A nanobody against the plasmid maintenance system killer protein

An arginine on a helix of our target, the bacterial plasmid maintenance system killer protein, meets both aromatic rings and acidic side chains of the starting nanobody.

Here is the target: MKIRNVIHKGLRRFIEEDDASGLQSAFVPKLRRIISFLQDMEQEEELRTVPSWKAHQLTGDRKGTWSLFVTKNWRLTFRIDRTEIEIIDLDYEDYH

And here is our starting binder: EVQLVESGGGVVQPGGSLRLSCAASGFTISEVFMSWVRQAPGKGPEWVSWIFRNGKHIFYADSVKGRFTISRDNSKNTLYLQMNSLRPEDTALYYCATDGEGEGDIWSSSQGTLVTVSS

In silico complex, binder last:
Amino acid sequence: MKIRNVIHKGLRRFIEEDDASGLQSAFVPKLRRIISFLQDMEQEEELRTVPSWKAHQLTGDRKGTWSLFVTKNWRLTFRIDRTEIEIIDLDYEDYH
Amino acid sequence: EVQLVESGGGVVQPGGSLRLSCAASGFTISEVFMSWVRQAPGKGPEWVSWIFRNGKHIFYADSVKGRFTISRDNSKNTLYLQMNSLRPEDTALYYCATDGEGEGDIWSSSQGTLVTVSS
Repeated sequence: MKIRNVIHKGLRRFIEEDDASGLQSAFVPKLRRIISFLQDMEQEEELRTVPSWKAHQLTGDRKGTWSLFVTKNWRLTFRIDRTEIEIIDLDYEDYH
Repeated sequence: EVQLVESGGGVVQPGGSLRLSCAASGFTISEVFMSWVRQAPGKGPEWVSWIFRNGKHIFYADSVKGRFTISRDNSKNTLYLQMNSLRPEDTALYYCATDGEGEGDIWSSSQGTLVTVSS
């Protein structure tokens, strides 16, 4: 799916410029694998085919947002525009 | 115990080809993410190719796209990297890695297999 926009500045630079300087180097390989999958993904149900990502949708104020496990402290979050088939509001969140 | 053993490296001229192998034991390569990583002298690691557990999604870094091909043989529990049209900038220590749960990847031996591309 096309990634329309990226909220986290370090992640945006990584995706758009292949510049990982705004990210922790230890987690860059996992982030690159997840981003590559998101870009090649055809259907959102594919997110659940990777058990280590613990993919789920949030509830409450963030209803409809996907969350993927990166580390115990960090998550990737995003929404999917089902009309345009695009990923929107992709963010890399500190989850302490 | 999980082990990954790389082989197939060597010295080749620019434009040459090599096929790297990564023999896995202690787990089934078709059930995990597998990747090839290279590290050039004085540089950080570069992830050059990934293959996802069911083989449906395969990825390449832009620097190797069209020249390198990742594959696996499930009957031999072995991951491969076919490297064609090699360039001097492909000179690096190559190793395979797998995805682990949580914060760590299960990774190969510390040695890898050395590829040198020189005229």

That arginine is the target's Arg33. We number each chain sequentially, without an antibody numbering scheme. Every structure and effect here comes from computation, with nothing measured. Each round makes replacements in the baseline, the best binder so far.

Round 1. We try histidine in place of Arg53, which hydrogen-bonds to the backbone of target Thr49. Here's what that does: predicted affinity stays about the same, and we keep the baseline. Histidine preserves the bond and rests against target Thr49 and Val50, contacts that apparently add little.

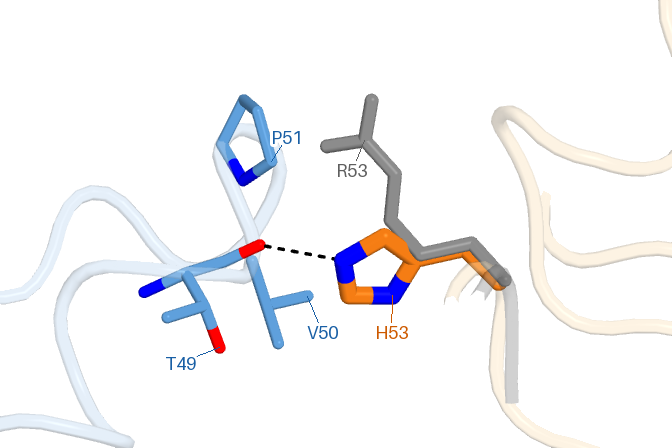
Histidine (orange) in place of Arg53 (gray), with target Thr49, Val50 and Pro51 (blue). Here and below, any dashes link polar atoms that lie close in one sampled model; the text counts only contacts that most of the models share.

Round 2. We put tyrosine in place of His57, which lies against target Phe37 and Asp40 and hydrogen-bonds to Asp40 and Glu46. Once it is in, the binder is predicted to bind more loosely, so histidine stays. No reliable pose emerges, but the longer ring may be unable to reproduce those hydrogen bonds.

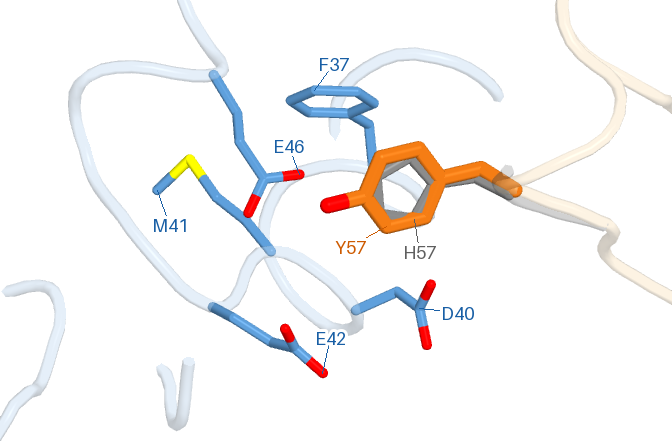
Tyrosine in place of His57, laid onto the earlier pose, with target Phe37, Asp40 and Glu46.

Round 3. Consider glutamine in place of the binder's Phe33, which leans on the target's Arg33. If we introduce it, we see tighter predicted binding, and this becomes the baseline. Glutamine only grazes the arginine. Perhaps a flexible, polar neighbor suits that charged group better than a bulky ring.

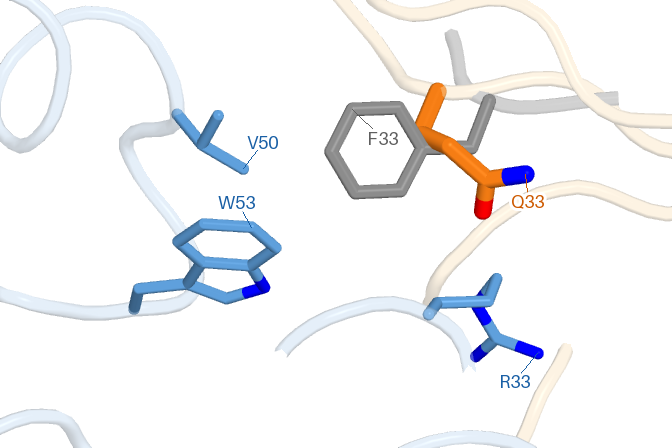
Glutamine in place of Phe33, with target Arg33, Val50 and Trp53.

Round 4. Next comes tyrosine in place of Arg53, which touches target Thr49 and bonds to its backbone. With this replacement, the target is predicted to be engaged about as well as by the baseline, which stands. Tyrosine keeps those contacts and reaches target Val50 and Pro51, so again extra contact here seems to buy little.

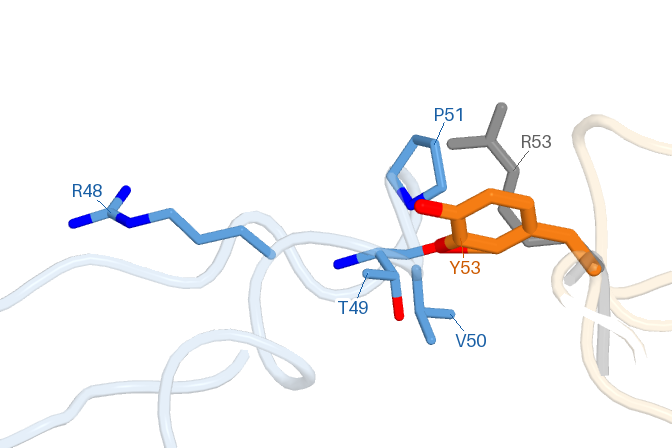
Tyrosine in place of Arg53, with target Thr49, Val50 and Pro51.

Round 5. We combine glycine in place of Arg53, leucine in place of Phe59 and phenylalanine in place of Asp99. On the target, the arginine contacts Thr49, the old ring covers Ser36 and Asp40, and the aspartate salt-bridges Arg33 and hydrogen-bonds to Ser52. Relative to the baseline, this is expected to bind far worse, and we drop it. The pose is uncertain. Losing a charge pair and packing together could explain the result, but we cannot single out one replacement.

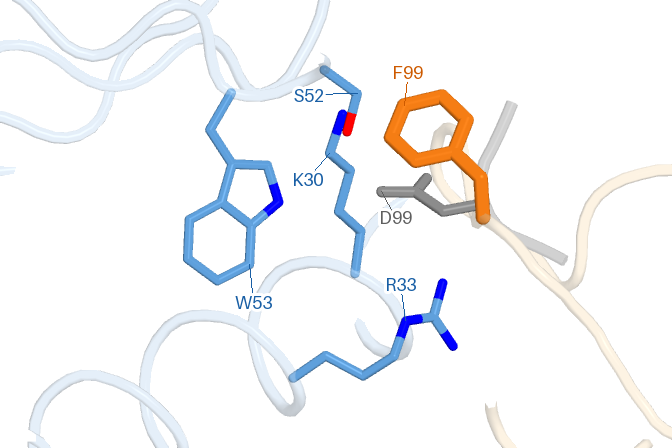
Phenylalanine in place of Asp99, with target Lys30, Arg33 and Ser52.

Round 6. We try arginine in place of the binder's Gln33, which just brushes the target's Arg33. Here's what it does: it sharply lowers predicted affinity, so glutamine stays. We get no dependable pose, though repulsion between the two arginines is plausible.

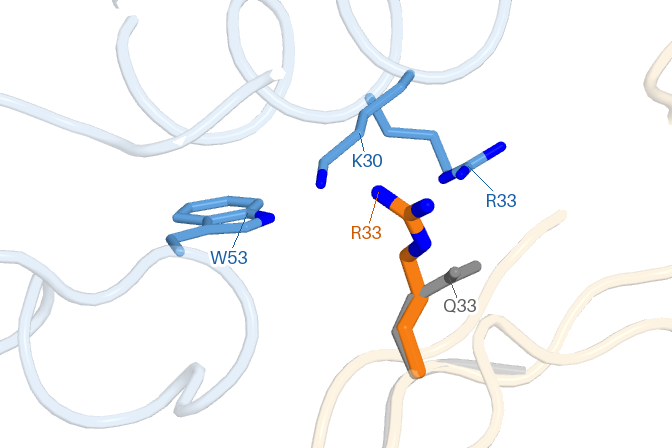
Arginine in place of Gln33, laid onto the earlier pose, with target Lys30, Arg33 and Trp53.

Round 7. We put tryptophan in place of Phe52, which nestles among target Arg33, Phe37, Val50 and Trp53. Once we do, modelled binding is looser, and we keep phenylalanine. The variant cannot be placed with confidence; this largely hydrophobic pocket may be too small for a double ring.

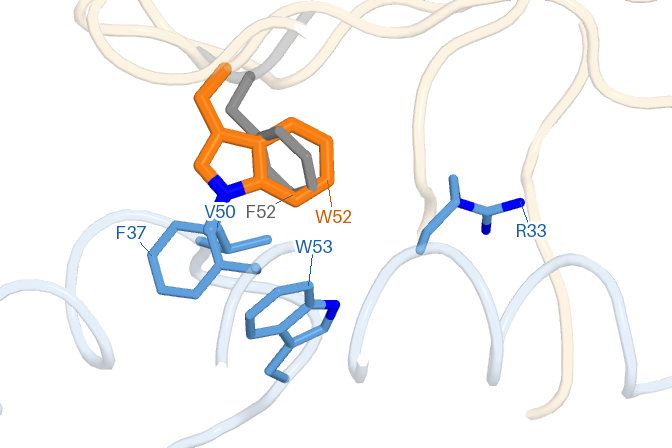
Tryptophan in place of Phe52, with target Arg33, Phe37, Val50 and Trp53.

Round 8. Take leucine in place of Phe59, aspartate in place of Gly100 and asparagine in place of Asp105. The originals respectively cover target Ser36 and Asp40, skim Ser52 and salt-bridge Arg33. If we introduce all three, we see looser predicted binding, so the baseline holds. Without a trustworthy pose, we can only suspect the lost ring or the lost charge pair.

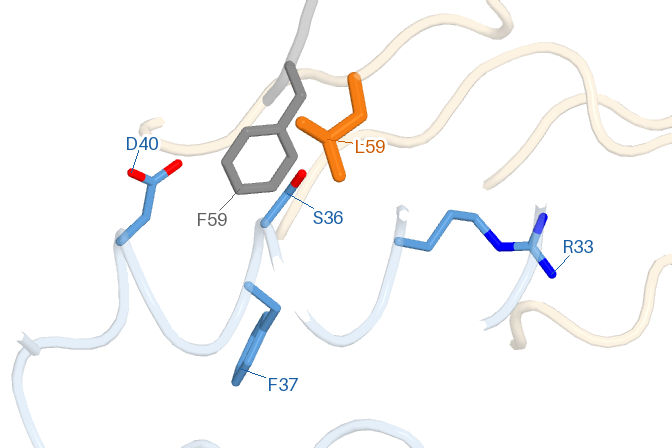
Leucine in place of Phe59, with target Ser36, Phe37 and Asp40.

Round 9. We combine histidine in place of Arg53, leucine in place of Gly100 and aspartate in place of Glu101. The arginine holds target Thr49, while the others graze target Ser52 and Phe69 respectively. With these replacements, predicted engagement is far better than the baseline's, and all three carry forward. Histidine bonds to target Thr49, while the leucine and aspartate make only light contact. The binder's Gly102 backbone gains a hydrogen bond to target Lys30, its Asp99 loses bonds to target Arg33 and Ser52, and its Lys56 stops packing against target Glu46. Since histidine alone changed little earlier, a rearranged binder loop around position 100 may be responsible.

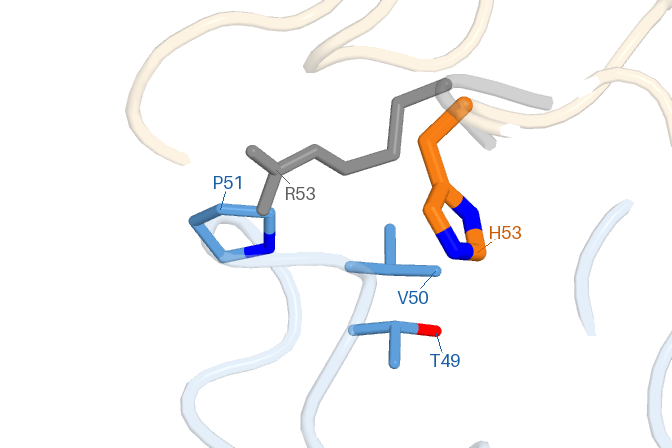
Histidine in place of Arg53, with target Thr49, Val50 and Pro51.

Round 10. Now we have threonine in place of Glu31, leucine in place of Phe52 and leucine in place of Gly102. The originals respectively brush target Pro51, fill the hydrophobic pocket and bond to target Lys30. Relative to the baseline, predicted binding is far worse, and we keep none. Thr31 has no steady contact, Leu52 reaches only target Phe37, and Leu102 loses the backbone bond. Links from binder Gln33, His53 and Asp99 to target Arg33, Thr49 and Lys30 also vanish. An underfilled pocket and a disturbed loop may both contribute.

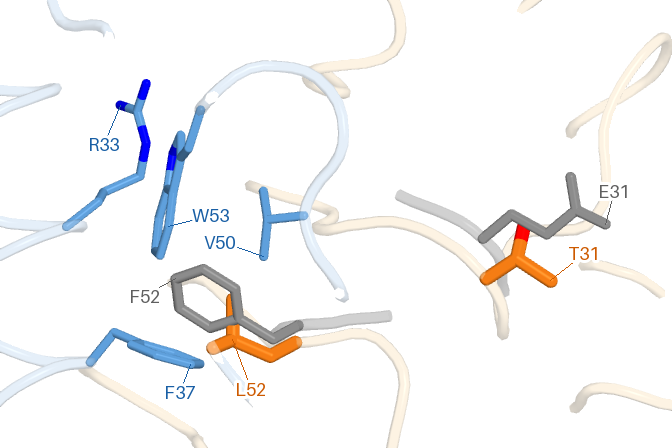
Leucine in place of Phe52 and threonine in place of Glu31, with target Phe37, Val50 and Trp53.

Round 11. We try glycine in place of Asn54, which has no lasting contact with the target. Here's what it does: it raises predicted affinity, giving a new baseline. Glycine makes no steady contact either, but binder His57 now meets target Met41. Glycine's backbone freedom may help this turn settle.

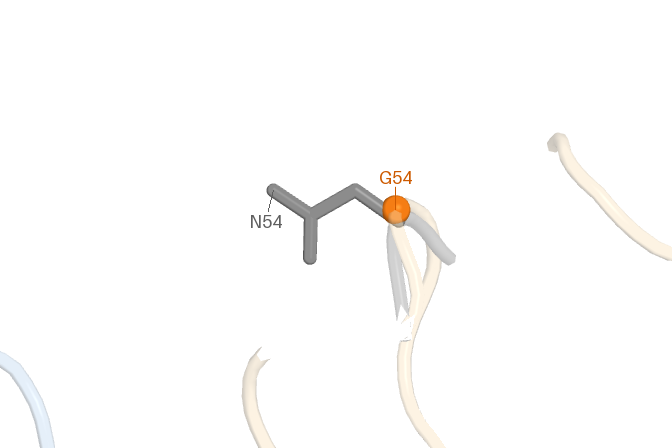
Glycine in place of Asn54, with no target residue close enough to draw.

Round 12. We put arginine in place of His53, glutamate in place of Asp101 and aspartate in place of Gly102. The originals respectively bond to target Thr49, skim Ser52 and Lys54, and bond to Lys30. Once these are in, the binder is expected to bind more loosely, so the baseline remains. Both bonds disappear, which may outweigh a hydrogen bond gained between binder Asp99 and target Ser52.

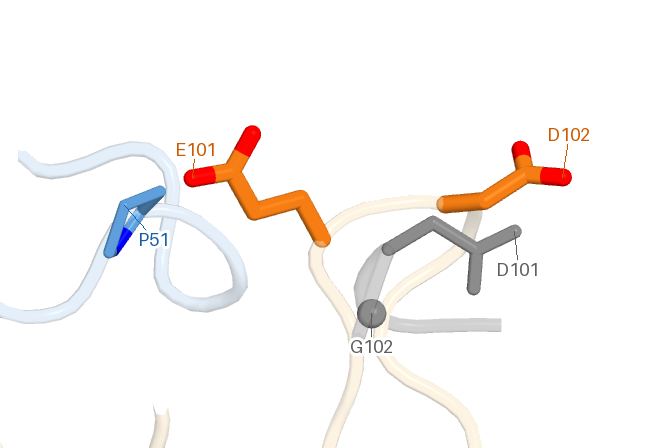
Aspartate in place of Gly102 and glutamate in place of Asp101, with target Pro51 and the old binder laid onto the new pose.

Round 13. Take histidine in place of Phe52 and glutamine in place of both Asp99 and Asp101. Phe52 fills the pocket, Asp99 salt-bridges target Lys30 and makes a backbone bond to Ser52, and Asp101 grazes target Ser52 and Lys54. If we introduce these, we see much looser predicted binding, and we discard them. No convincing pose results. A polar ring in the pocket and the missing acidic charges are both suspects.

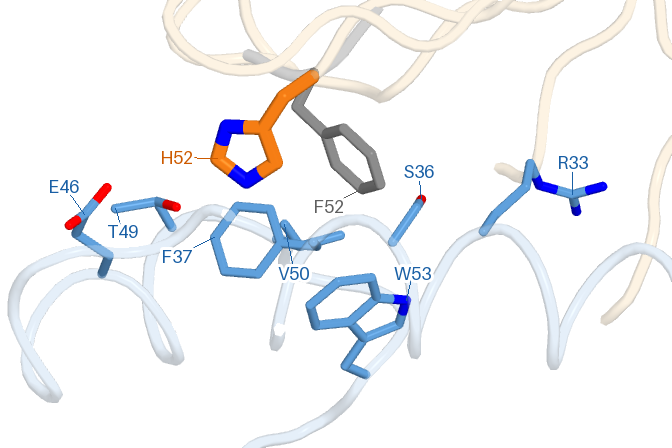
Histidine in place of Phe52, laid onto the earlier pose, with target Arg33, Phe37, Val50 and Trp53.

Round 14. Next comes lysine in place of Glu31, which scarcely reaches target Pro51. With lysine there, the target is predicted to be engaged better than by the baseline, and we adopt it. Lysine merely brushes target Thr49 and Pro51, so the contacts don't explain the gain.

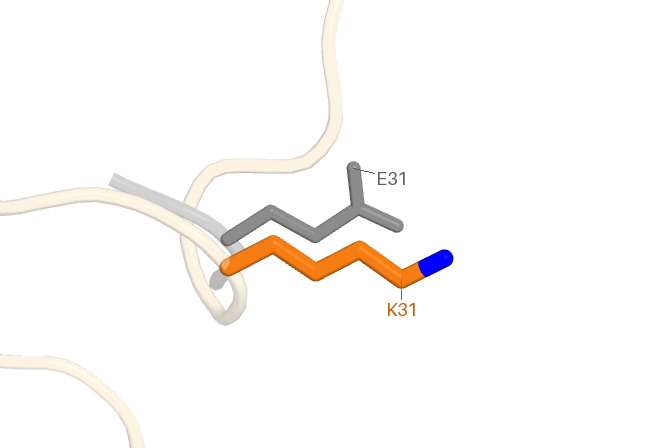
Lysine in place of Glu31, with no target residue close enough to draw.

Round 15. We combine threonine in place of Ser35, phenylalanine in place of Leu100 and asparagine in place of Gly102. The serine and leucine lightly touch target Arg33 and Ser52 respectively, and the glycine bonds to target Lys30. Relative to the baseline, this is expected to bind far worse, and we set it aside. Asn102 meets target Phe69 and binder His53 gains packing, but the Lys30 bond goes, as does one from binder Trp50 to target Ser36. Those losses may dominate.

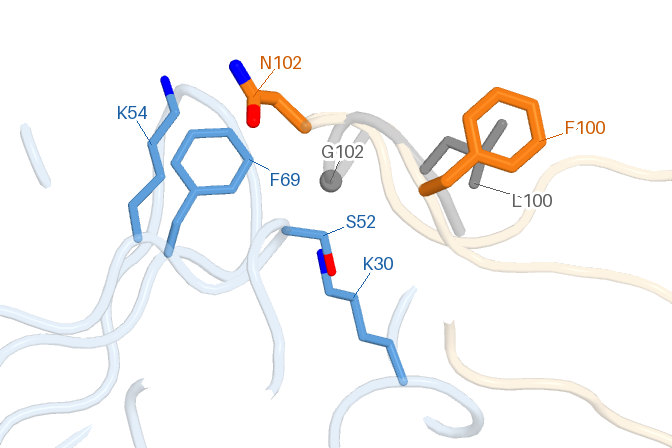
Asparagine in place of Gly102 and phenylalanine in place of Leu100, with target Lys30, Ser52 and Phe69.

Round 16. We try tyrosine in place of both Gln33 and His53, with glutamine in place of Glu103. The originals respectively hydrogen-bond to target Arg33, rest on Thr49, and graze Phe69 and Lys72. Here's what they do: they greatly lower predicted affinity, leaving the baseline unchanged. The tyrosines keep the old contacts, and Tyr33 adds target Val50. However, binder Trp47 leaves target Arg33, and binder Trp50 loses its bond to target Ser36. Added bulk may displace these tryptophans.

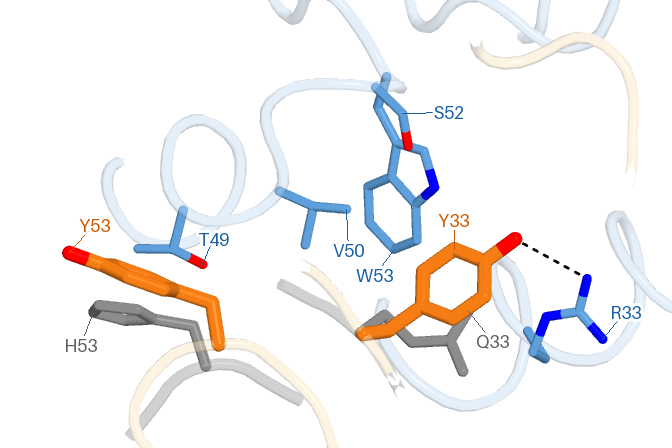
Tyrosine in place of Gln33 and His53, with target Arg33, Thr49 and Val50.

Our best design is therefore the one from round 14, predicted to bind far better than the start, with a confidently modelled interface. It carries Lys31, Gln33, His53, Gly54, Leu100 and Asp101.

Here is its sequence: EVQLVESGGGVVQPGGSLRLSCAASGFTISKVQMSWVRQAPGKGPEWVSWIFHGGKHIFYADSVKGRFTISRDNSKNTLYLQMNSLRPEDTALYYCATDLDGEGDIWSSSQGTLVTVSS

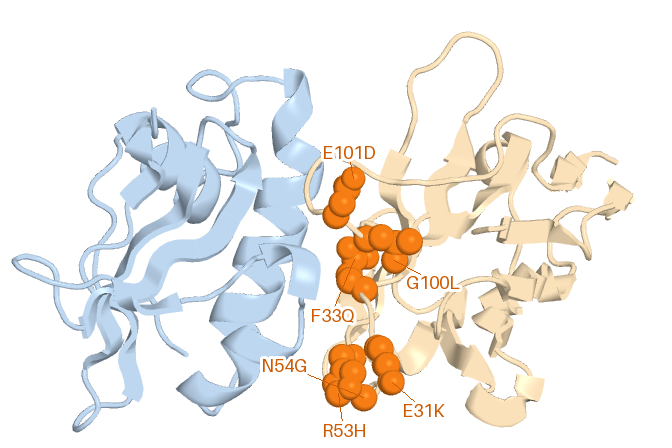
The final complex, with the target pale blue, the binder pale orange and side chains that differ from the start as orange spheres.

So what does this target want? Around its Arg33, the predictions favor a hydrogen bond from binder Gln33, a salt bridge from Asp105, and packing from Trp47 and Trp50. In its hydrophobic pocket they favor binder Phe52, a nonpolar ring of moderate size. They also favor keeping binder His57 bonded to target Asp40 and Glu46, within an interface where binder Phe59 covers the helix and Lys56 pairs with target Glu42 and Glu46. For target Lys30, they favor the binder's acidic Asp99 and the backbone of Gly102.

At the binder's edges, position 53 tolerates several side chains, while glycine at 54 and lysine at 31 are preferred. The predictions disfavor arginine or phenylalanine at binder position 33 and larger rings at 52 or 57. Replacing Phe59, Asp99, Gly102 or Asp105 also looks risky, though that evidence comes only from combined replacements.